Interviewer: The target is a BlaI/MecI/CopY family transcriptional regulator from Dubosiella, and the binder is a nanobody. Both chains are numbered sequentially.
Target sequence: MKILTGREFEVMKVIWDANKSLSAGEIQNKLPDLSIYSVQQVLRKLLKDGFVYIEKSKIQVKALTRFFAPVIKESDYVHSFISPQSSFEIASWLIQETQDKEAIQRIEKLIREKKKEWESLDE
Starting nanobody: EVQLVESGGGLVQPGGSLRLSCAASGSLRNVLFEAWYRQAPGKGRELVAGIAKDGDTRYADSVKGRFTISRDNAKNTLYLQMNSLRPEDTAVYYCAFYWYDKSRGHIYQYWGQGTLVTVSS

In silico complex, binder last:
């Protein structure tokens, strides 16, 4: 997958951390060291490169305001660069350090489902 | 080159149903996101429904409970089931596919030509 530049990653991180689509103004509010023009230029490139899509458009202050959402999850982006060995190490680290019982239960379910899949192929 | 062909639009009375189809040509791999958008006259294009690679679906608030997005991977076709149609659903409906080309390292976007849905009494 294309490697995001530092500015592109900063914009994507704001978008990935949001629970909703964001306008350029909302993104800029989270990135005060960037001008609104810089944010708009980054968004245009991210839109062209397929990292974001326009979820909705509204007329605000007599101008069309576009709201952007991510095409891929952050985990999909990161996973595209990580070797199988590194992926195992990250999963192991997560299991060893997490205090979230629900996360462990979800991981255990995935392991059980995978084992069932292998058992059906052996039969 | 990938081409998208929408079908299933038309004229329907309020409360009626339509099913839109979007057939993709060729062999698509690594599809990341598939969506239906609509554009009413004088308005911006808005997301109606989307389905991500992992199967997560997204719906505009105005269509939740009435519209259902689905796909048939064997037929390489995206569907939009539209029930309980209202006059405000009148728009040109577009399908869009986002896919990842591993050899070029790029995400590509493909858009259909659009299909008109008119809801009027």
């Amino acid at each position: 997958m294309k490697i995001l530049t530092g500015r592109e990653f900063e914009v994507m991180k704001v978008i990935w951390d949001a629970n909703k689509s964001l306008s350029a103004g909302e993104i800029q509010n989270k990135l005060p060291d960037l001008s609104i023009y810089s944010v708009q230029q980054v968004l245009r490139k991210l839109l062209k490169d397929g990292f974001v899509y326009i979820e909705k458009s509204k007329i605000q202050v007599k101008a069309l305001t576009r709201f952007f959402a991510p095409v891929i999850k952050e985990s999909d982006y990161v996973h595209s660069f990580i070797s199988p060995q590194s992926s195992f190490e990250i999963a192991s680290w997560l299991i060893q350090e997490t205090q979230d019982k629900e996360a462990i239960q979800r991981i255990e379910k995935l392991i059980r489902e995978k084992k069932k899949e292998w058992e059906s192929l052996d039969e | 080159e990938v081409q998208l062909v929408e079908s299933g639009g038309g004229l329907v009375q309020p409360g009626g149903s339509l099913r839109l189809s979007c057939a993709a040509s060729g062999s698509l791999r690594n599809v990341l996101f598939e969506a239906w958008y609509r554009q009413a006259p004088g308005k911006g294009r808005e997301l109606v429904a989307g389905i991500a690679k992992d199967g997560d679906t997204r719906y505009a608030d105005s269509v939740k409970g009435r519209f259902t997005i689905s796909r048939d991977n064997a037929k390489n076709t995206l569907y939009l089931q539209m029930n309980s149609l209202r006059p405000e659903d009148t728009a040109v409906y577009y399908c869009a596919f986002y896919w990842y080309d591993k050899s070029r390292g790029h995400i590509y976007q493909y858009w259909g030509q659009g299909t008109l849905v008119t809801v009027s009494s």
The structures and binding effects discussed here are all computed; none has been measured. The first variant is R58H/G105V/H106T. What do the old residues touch?

Designer: In CDR2, R58 hydrogen-bonds to the target's Y53 and to the backbone of its P70. In CDR3, G105 pairs backbone to backbone with the target's K2, while H106 has no steady contact. The variant is predicted to bind more tightly than the start, so it becomes the current lead. V105 keeps the K2 pairing and adds packing on M1, Y77 and F81; T106 packs on K2, and H58 hydrogen-bonds to E55. The pose shifts too, so credit can't be divided, but valine probably helps by offering an apolar side chain where glycine has none.

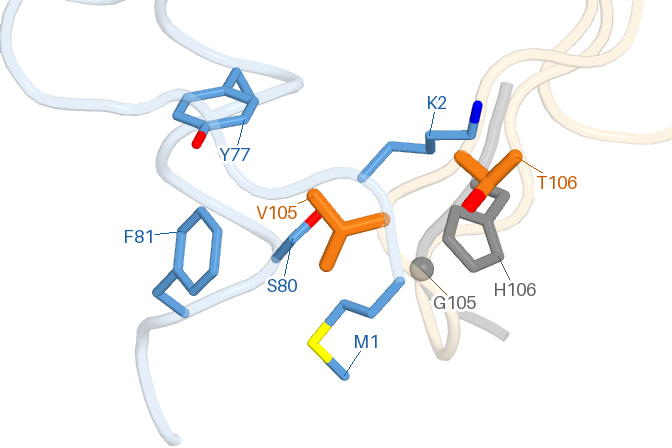
G105V and H106T beside the target's M1, K2, Y77, S80 and F81, with the old side chains in gray, the new ones in orange and the target in blue. The close-ups each come from a single predicted structure, whose polar contacts are dashed; a bond that most other predictions lack is treated as absent in the text.

Interviewer: Next is D54Y/R104V/T106I. What is at stake?

Designer: D54, in CDR2, packs on the target's K73 and forms a salt bridge with it. In CDR3, R104 pairs with K2 through its backbone, and T106 packs on K2. The model gives a large predicted loss, and the current lead stays. Y54 still packs on K73 and gains a hydrogen bond to D76, V104 keeps the backbone pairing, and I106 has only a faint contact with K2. The likeliest cost is the lost charge pairing with K73, though the three swaps aren't separated.

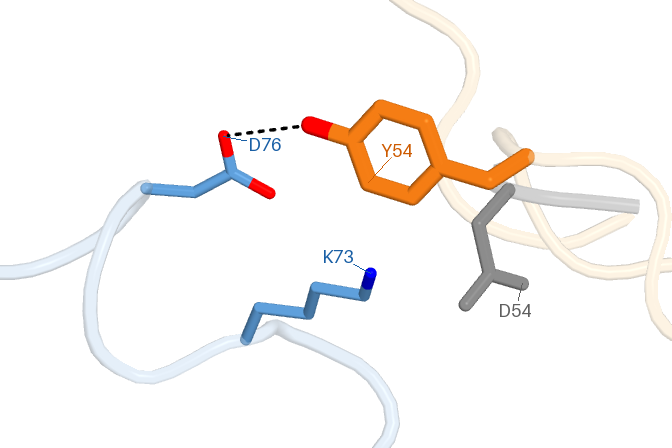
D54Y beside the target's K73 and D76.

Interviewer: And F33M/K53R/T106I, on that same lead?

Designer: F33, in CDR1, packs on the target's Y53. K53, in CDR2, makes a salt bridge with D76, and T106 packs on K2. This variant ranks far lower, so nothing is carried forward. The pose shifts: M33 packs on V71 instead of Y53, R53 finds no steady partner, and L32 loses V71 and I72. D56 does pick up a salt bridge with K73. Methionine lacks the aromatic ring that phenylalanine sets against Y53, which may be part of the problem.

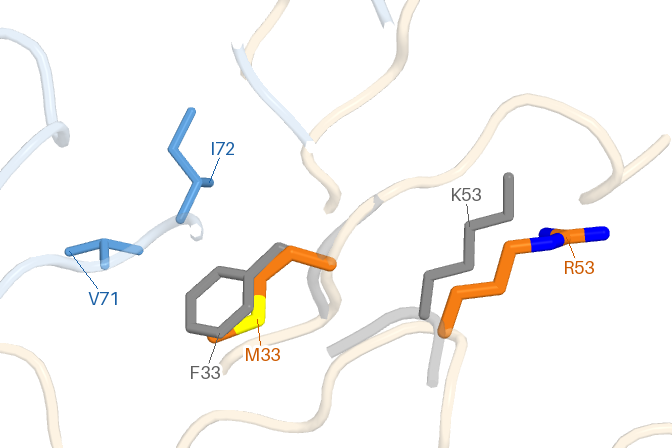
F33M and K53R beside the target's V71 and I72.

Interviewer: The next variant stays within CDR3: Y100K/V105A/I107K.

Designer: Y100 packs on the target's I72 and hydrogen-bonds to S80. V105 covers M1, Y77 and F81, and I107 packs on G50, F51 and I72. Affinity is expected to fall sharply, and the current lead is unchanged. The model can't settle on a pose, so there are no new contacts to read. One plausible reason is that K107 would put a charge against the largely apolar patch that isoleucine covers.

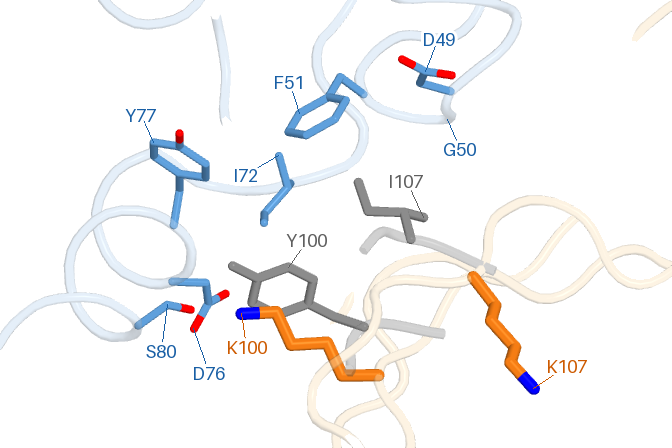
Y100K and I107K beside the target's D49, G50, F51, I72, D76, Y77 and S80.

Interviewer: What about F33Q/D54E/Y98F?

Designer: F33 sits on the target's Y53, D54 pairs with K73, and Y98, in CDR3, packs on G50 and V71. By the model, this one is much less likely to bind, and the lead stands. Again no dependable pose emerges. E54 keeps the negative charge and F98 keeps the ring, so the polar, non-aromatic Q33 is the most drastic change of the three. That makes it a suspect, not a proven cause.

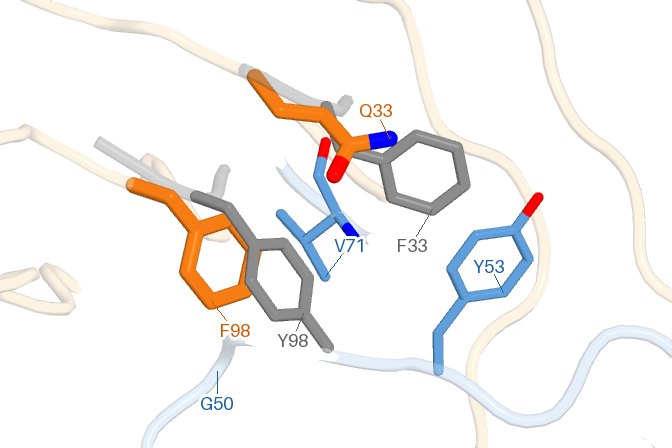
Y98F and F33Q beside the target's G50, Y53 and V71.

Interviewer: Now F33L/K102R/T106V.

Designer: F33 still packs on Y53 and T106 on K2, while K102, in CDR3, hydrogen-bonds to the target's H79. The result is a plain predicted loss, so the current lead holds. In a shifted pose, L33 packs on V71, R102 moves to P84 and the backbone of I82, and V106 has no steady contact. L32 loses V71 and I72, and K53 loses D76. Leucine is apolar but has no ring, which may explain why the Y53 contact goes.

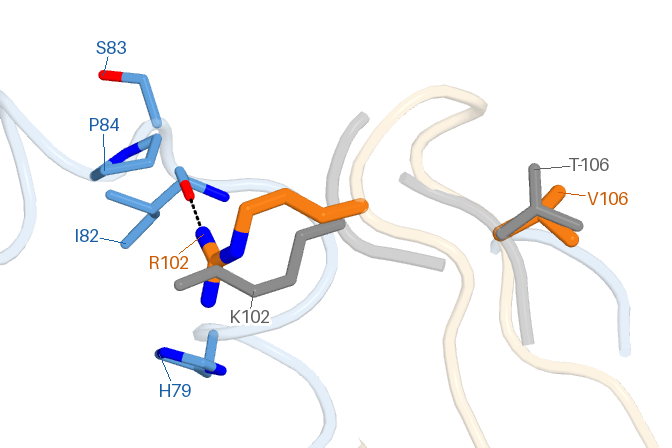
K102R and T106V beside the target's H79, I82, S83 and P84.

Interviewer: Then D54S/K102F/S103E?

Designer: D54 has its packing and salt bridge with K73, K102 has its hydrogen bond to H79, and S103 only grazes M1. The variant is predicted to bind far more weakly, and it is dropped. No pose is reliable enough to show replacement contacts. Serine carries no charge to pair with K73, and phenylalanine can't hydrogen-bond to H79 through its side chain, so two polar links are probably lost together.

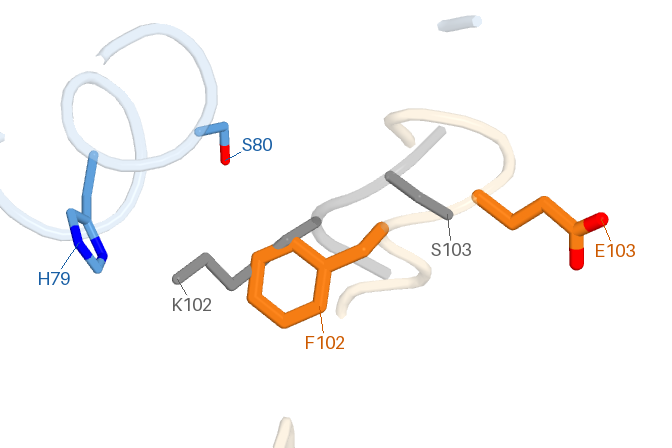
K102F and S103E beside the target's H79 and S80.

Interviewer: F33A/H58Q/I107Q comes next.

Designer: F33 packs on Y53, H58 hydrogen-bonds to E55, and I107 packs on G50, F51 and I72. This ranks far lower than the current lead, which remains in place. The interface can't be modelled with confidence. Alanine is much smaller than phenylalanine, and glutamine puts a polar group where isoleucine was apolar, so weaker packing at both spots is a reasonable guess.

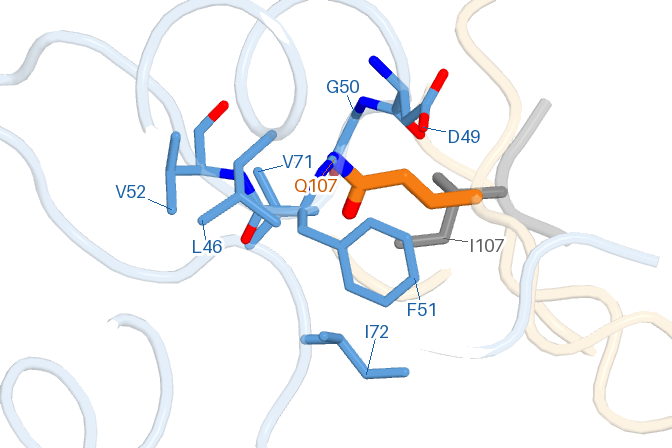
I107Q beside the target's L46, D49, G50, F51, V52, V71 and I72.

Interviewer: And Y100T/S103D/T106V?

Designer: Y100 packs on I72 and bonds to S80, S103 has slight contact with M1, and T106 packs on K2. The swaps are expected to reduce affinity, plainly but not drastically, and the lead is kept. The pose moves: T100 packs only on S80, D103 holds nothing steadily, and V106 packs on M1. F33 trades Y53 for V71. Threonine is much smaller than tyrosine, which fits the lost reach to I72.

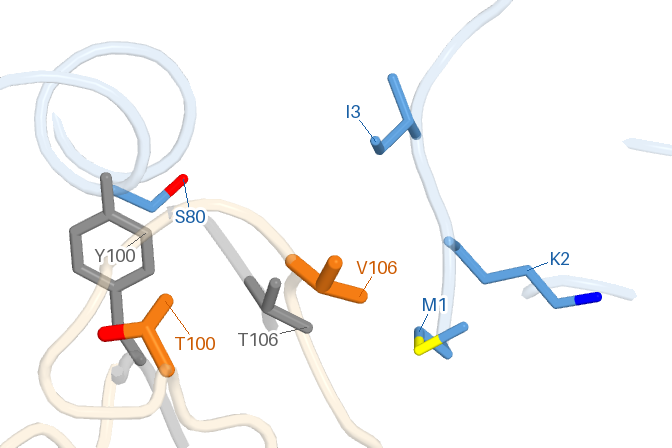
Y100T and T106V beside the target's M1, K2, I3 and S80.

Interviewer: The next set spans all three CDRs: L32N/A52H/K102R.

Designer: L32 packs on the target's V71 and I72, A52 has no steady contact, and K102 hydrogen-bonds to H79. The model puts this variant ahead, a predicted gain, and it becomes the current lead. N32 keeps only I72. H52 packs on Y53 and hydrogen-bonds to it, while R102 keeps H79, packs on H79 and S80, and adds a hydrogen bond from its own backbone to S80. Y100 now also packs on D76 and Y77. The K53 salt bridge with D76 and the T106 contact with K2 disappear. Histidine's polar ring suits a tyrosine neighbor, but the three swaps share the credit.

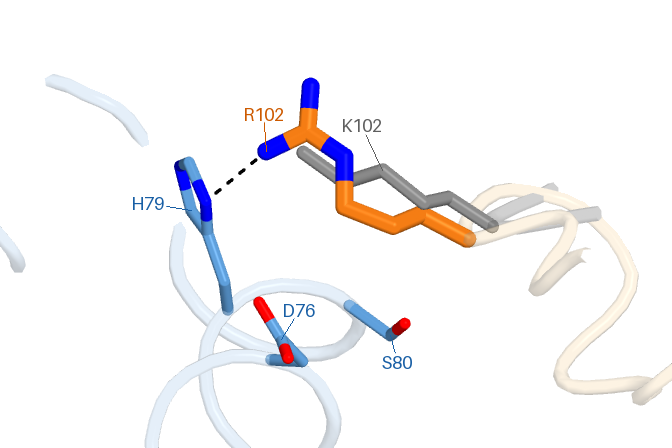
K102R beside the target's D76, H79 and S80.

Interviewer: Building on that new lead, H58D/Y100L/V105A.

Designer: H58 now packs on E55. Y100 packs on I72, D76 and Y77 and bonds to S80, and V105 packs on M1, K2, Y77 and F81. A large predicted loss follows, so the lead stays as it was. No trustworthy pose comes out. D58 would set a negative charge near the target's negative E55, and that repulsion may contribute.

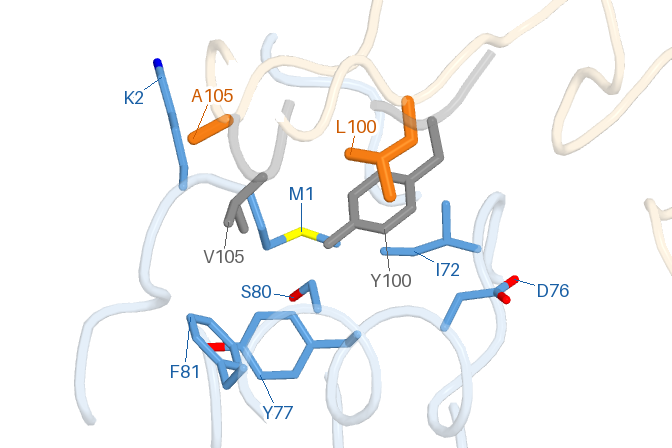
V105A and Y100L beside the target's M1, K2, I72, D76, Y77, S80 and F81.

Interviewer: How about F33P/D54Y/Y98M?

Designer: F33 packs on Y53, D54 holds its salt bridge with K73, and Y98 packs on G50 and V71. The variant is far less likely to bind, by the model, and is not carried forward. Its pose is too uncertain to interpret. P33 has no aromatic ring to offer Y53, and Y54 has no charge for K73, so either loss could matter.

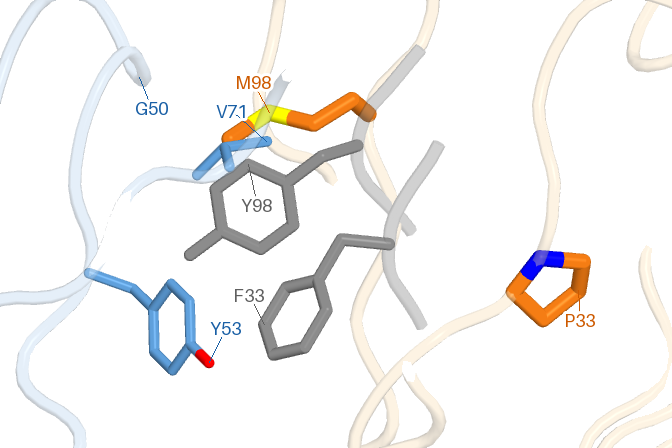
Y98M and F33P beside the target's G50, Y53 and V71.

Interviewer: Y98I/R102N/R104Y?

Designer: Y98 packs on G50 and V71, R102 serves H79 and S80, and R104 pairs with K2 through its backbone. Affinity is expected to drop heavily, and the current lead survives. There is no firm pose to compare. Asparagine is shorter than arginine and uncharged, so it may not replace R102's contacts.

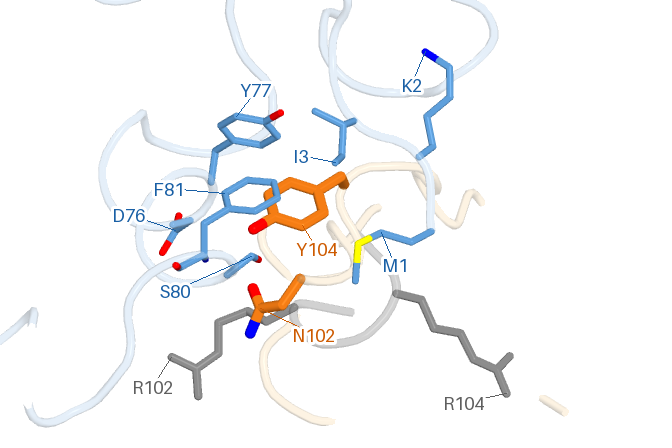
R104Y and R102N beside the target's M1, K2, I3, D76, Y77, S80 and F81.

Interviewer: Then H58S/Y98M/R104I.

Designer: H58 packs on E55, Y98 on G50 and V71, and R104 has its backbone pairing with K2. Here the ranking is about level with the current lead, which is retained. S58 keeps packing on E55 and adds hydrogen bonds to E55 and Y53. M98 keeps V71 but loses G50, and I104 has only weak contact with M1 and K2. The new polar contacts may offset those losses.

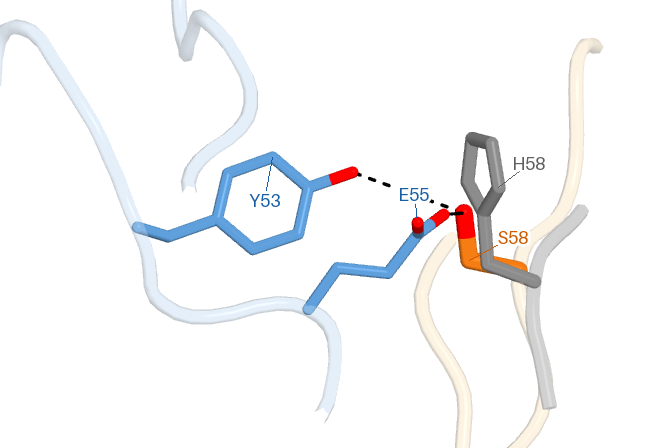
H58S beside the target's Y53 and E55.

Interviewer: F33R/Y100R/R102S is next.

Designer: F33 packs on Y53, Y100 on I72, D76 and Y77 with a bond to S80, and R102 covers H79 and S80. The variant is predicted to bind much more weakly, and the lead is untouched. The model offers no settled pose. Serine is far smaller than arginine, so R102's packing is probably lost, but the other two swaps may hurt as well.

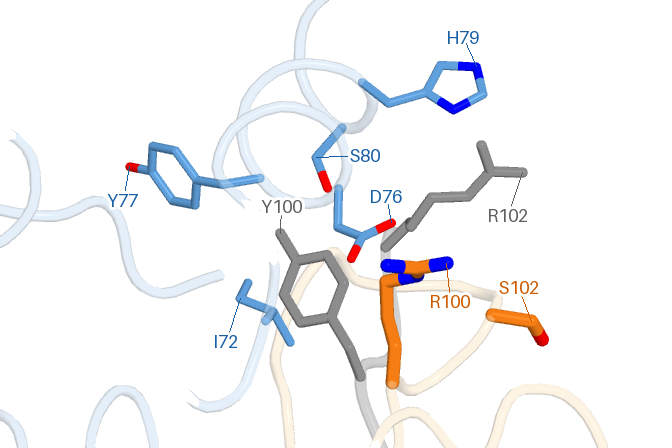
Y100R and R102S beside the target's I72, D76, Y77, H79 and S80.

Interviewer: What of H52V/H58L/Y100I?

Designer: H52 packs on and bonds to Y53, H58 packs on E55, and Y100 has its packing plus the S80 bond. This is another steep predicted loss, and the lead doesn't change. No new contacts can be read with confidence. None of the three replacements can hydrogen-bond through its side chain, so the links to Y53 and S80 have no substitute.

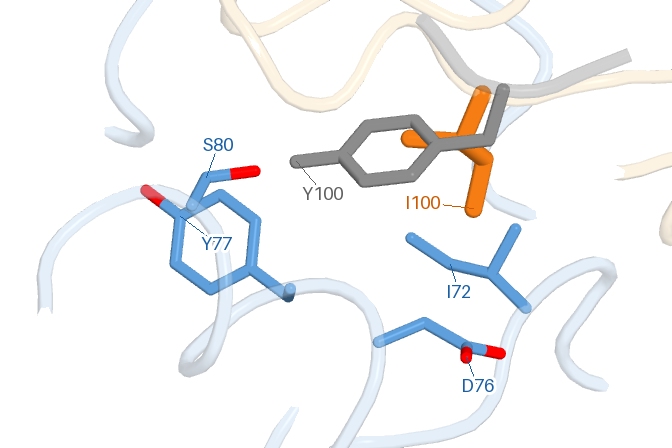
Y100I beside the target's I72, D76, Y77 and S80.

Interviewer: And Y98V/R104Y/Q109H?

Designer: Y98 packs on G50 and V71, R104 pairs with K2 through its backbone, and Q109, in CDR3, hydrogen-bonds to the backbone of the target's K48. It ranks far below the current lead and is set aside. The pose is unreliable. Valine is much smaller than tyrosine, so thinner packing on G50 and V71 is one possible cause among three.

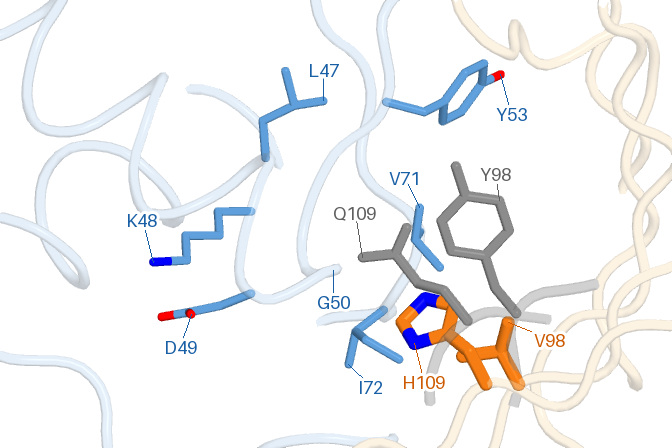
Q109H and Y98V beside the target's L47, K48, D49, G50, Y53, V71 and I72.

Interviewer: Which design finishes as the best?

Designer: The L32N/A52H/K102R variant, which also carries R58H/G105V/H106T. It ranks far higher than the start, with moderate confidence in its modelled interface.
Final design: EVQLVESGGGLVQPGGSLRLSCAASGSLRNVNFEAWYRQAPGKGRELVAGIHKDGDTHYADSVKGRFTISRDNAKNTLYLQMNSLRPEDTAVYYCAFYWYDRSRVTIYQYWGQGTLVTVSS

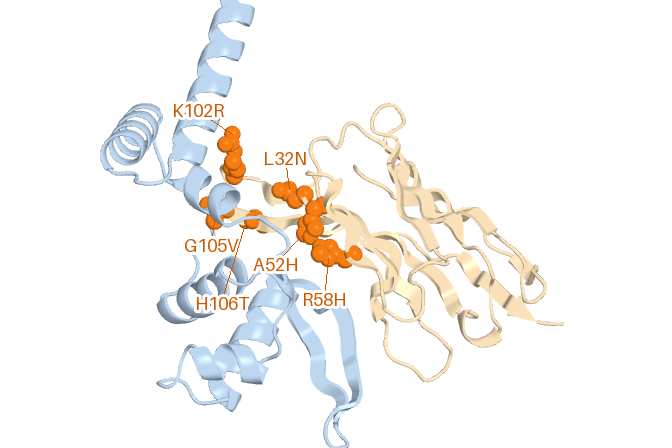
The whole final complex, with the target in pale blue, the binder in pale orange and the side chains that differ from the start as orange spheres.

Interviewer: So what does this target want from a binder?

Designer: The predictions favor an aromatic F33 against the target's Y53: every replacement tried there comes with a loss. They favor keeping Y100, which combines packing on I72, D76 and Y77 with a bond to S80; charged, small and aliphatic replacements all appear in losing variants. D54 is best left as a negative partner for K73, and even D54E sits in a losing set.

Apolar side chains suit 105 and 107. V105 covers M1, K2, Y77 and F81, and I107 covers G50, F51 and I72; avoid trimming the first to alanine or making the second polar or charged. At 102, a long arginine serves H79 and S80 in the best design, and H52 adds a polar, aromatic contact with Y53.

Some positions look more forgiving. Serine at 58 and methionine at 98 both occur in the variant that ties, though Y98M also appears in a losing one. Since every variant combines three swaps, these are leanings about single positions, not isolated effects.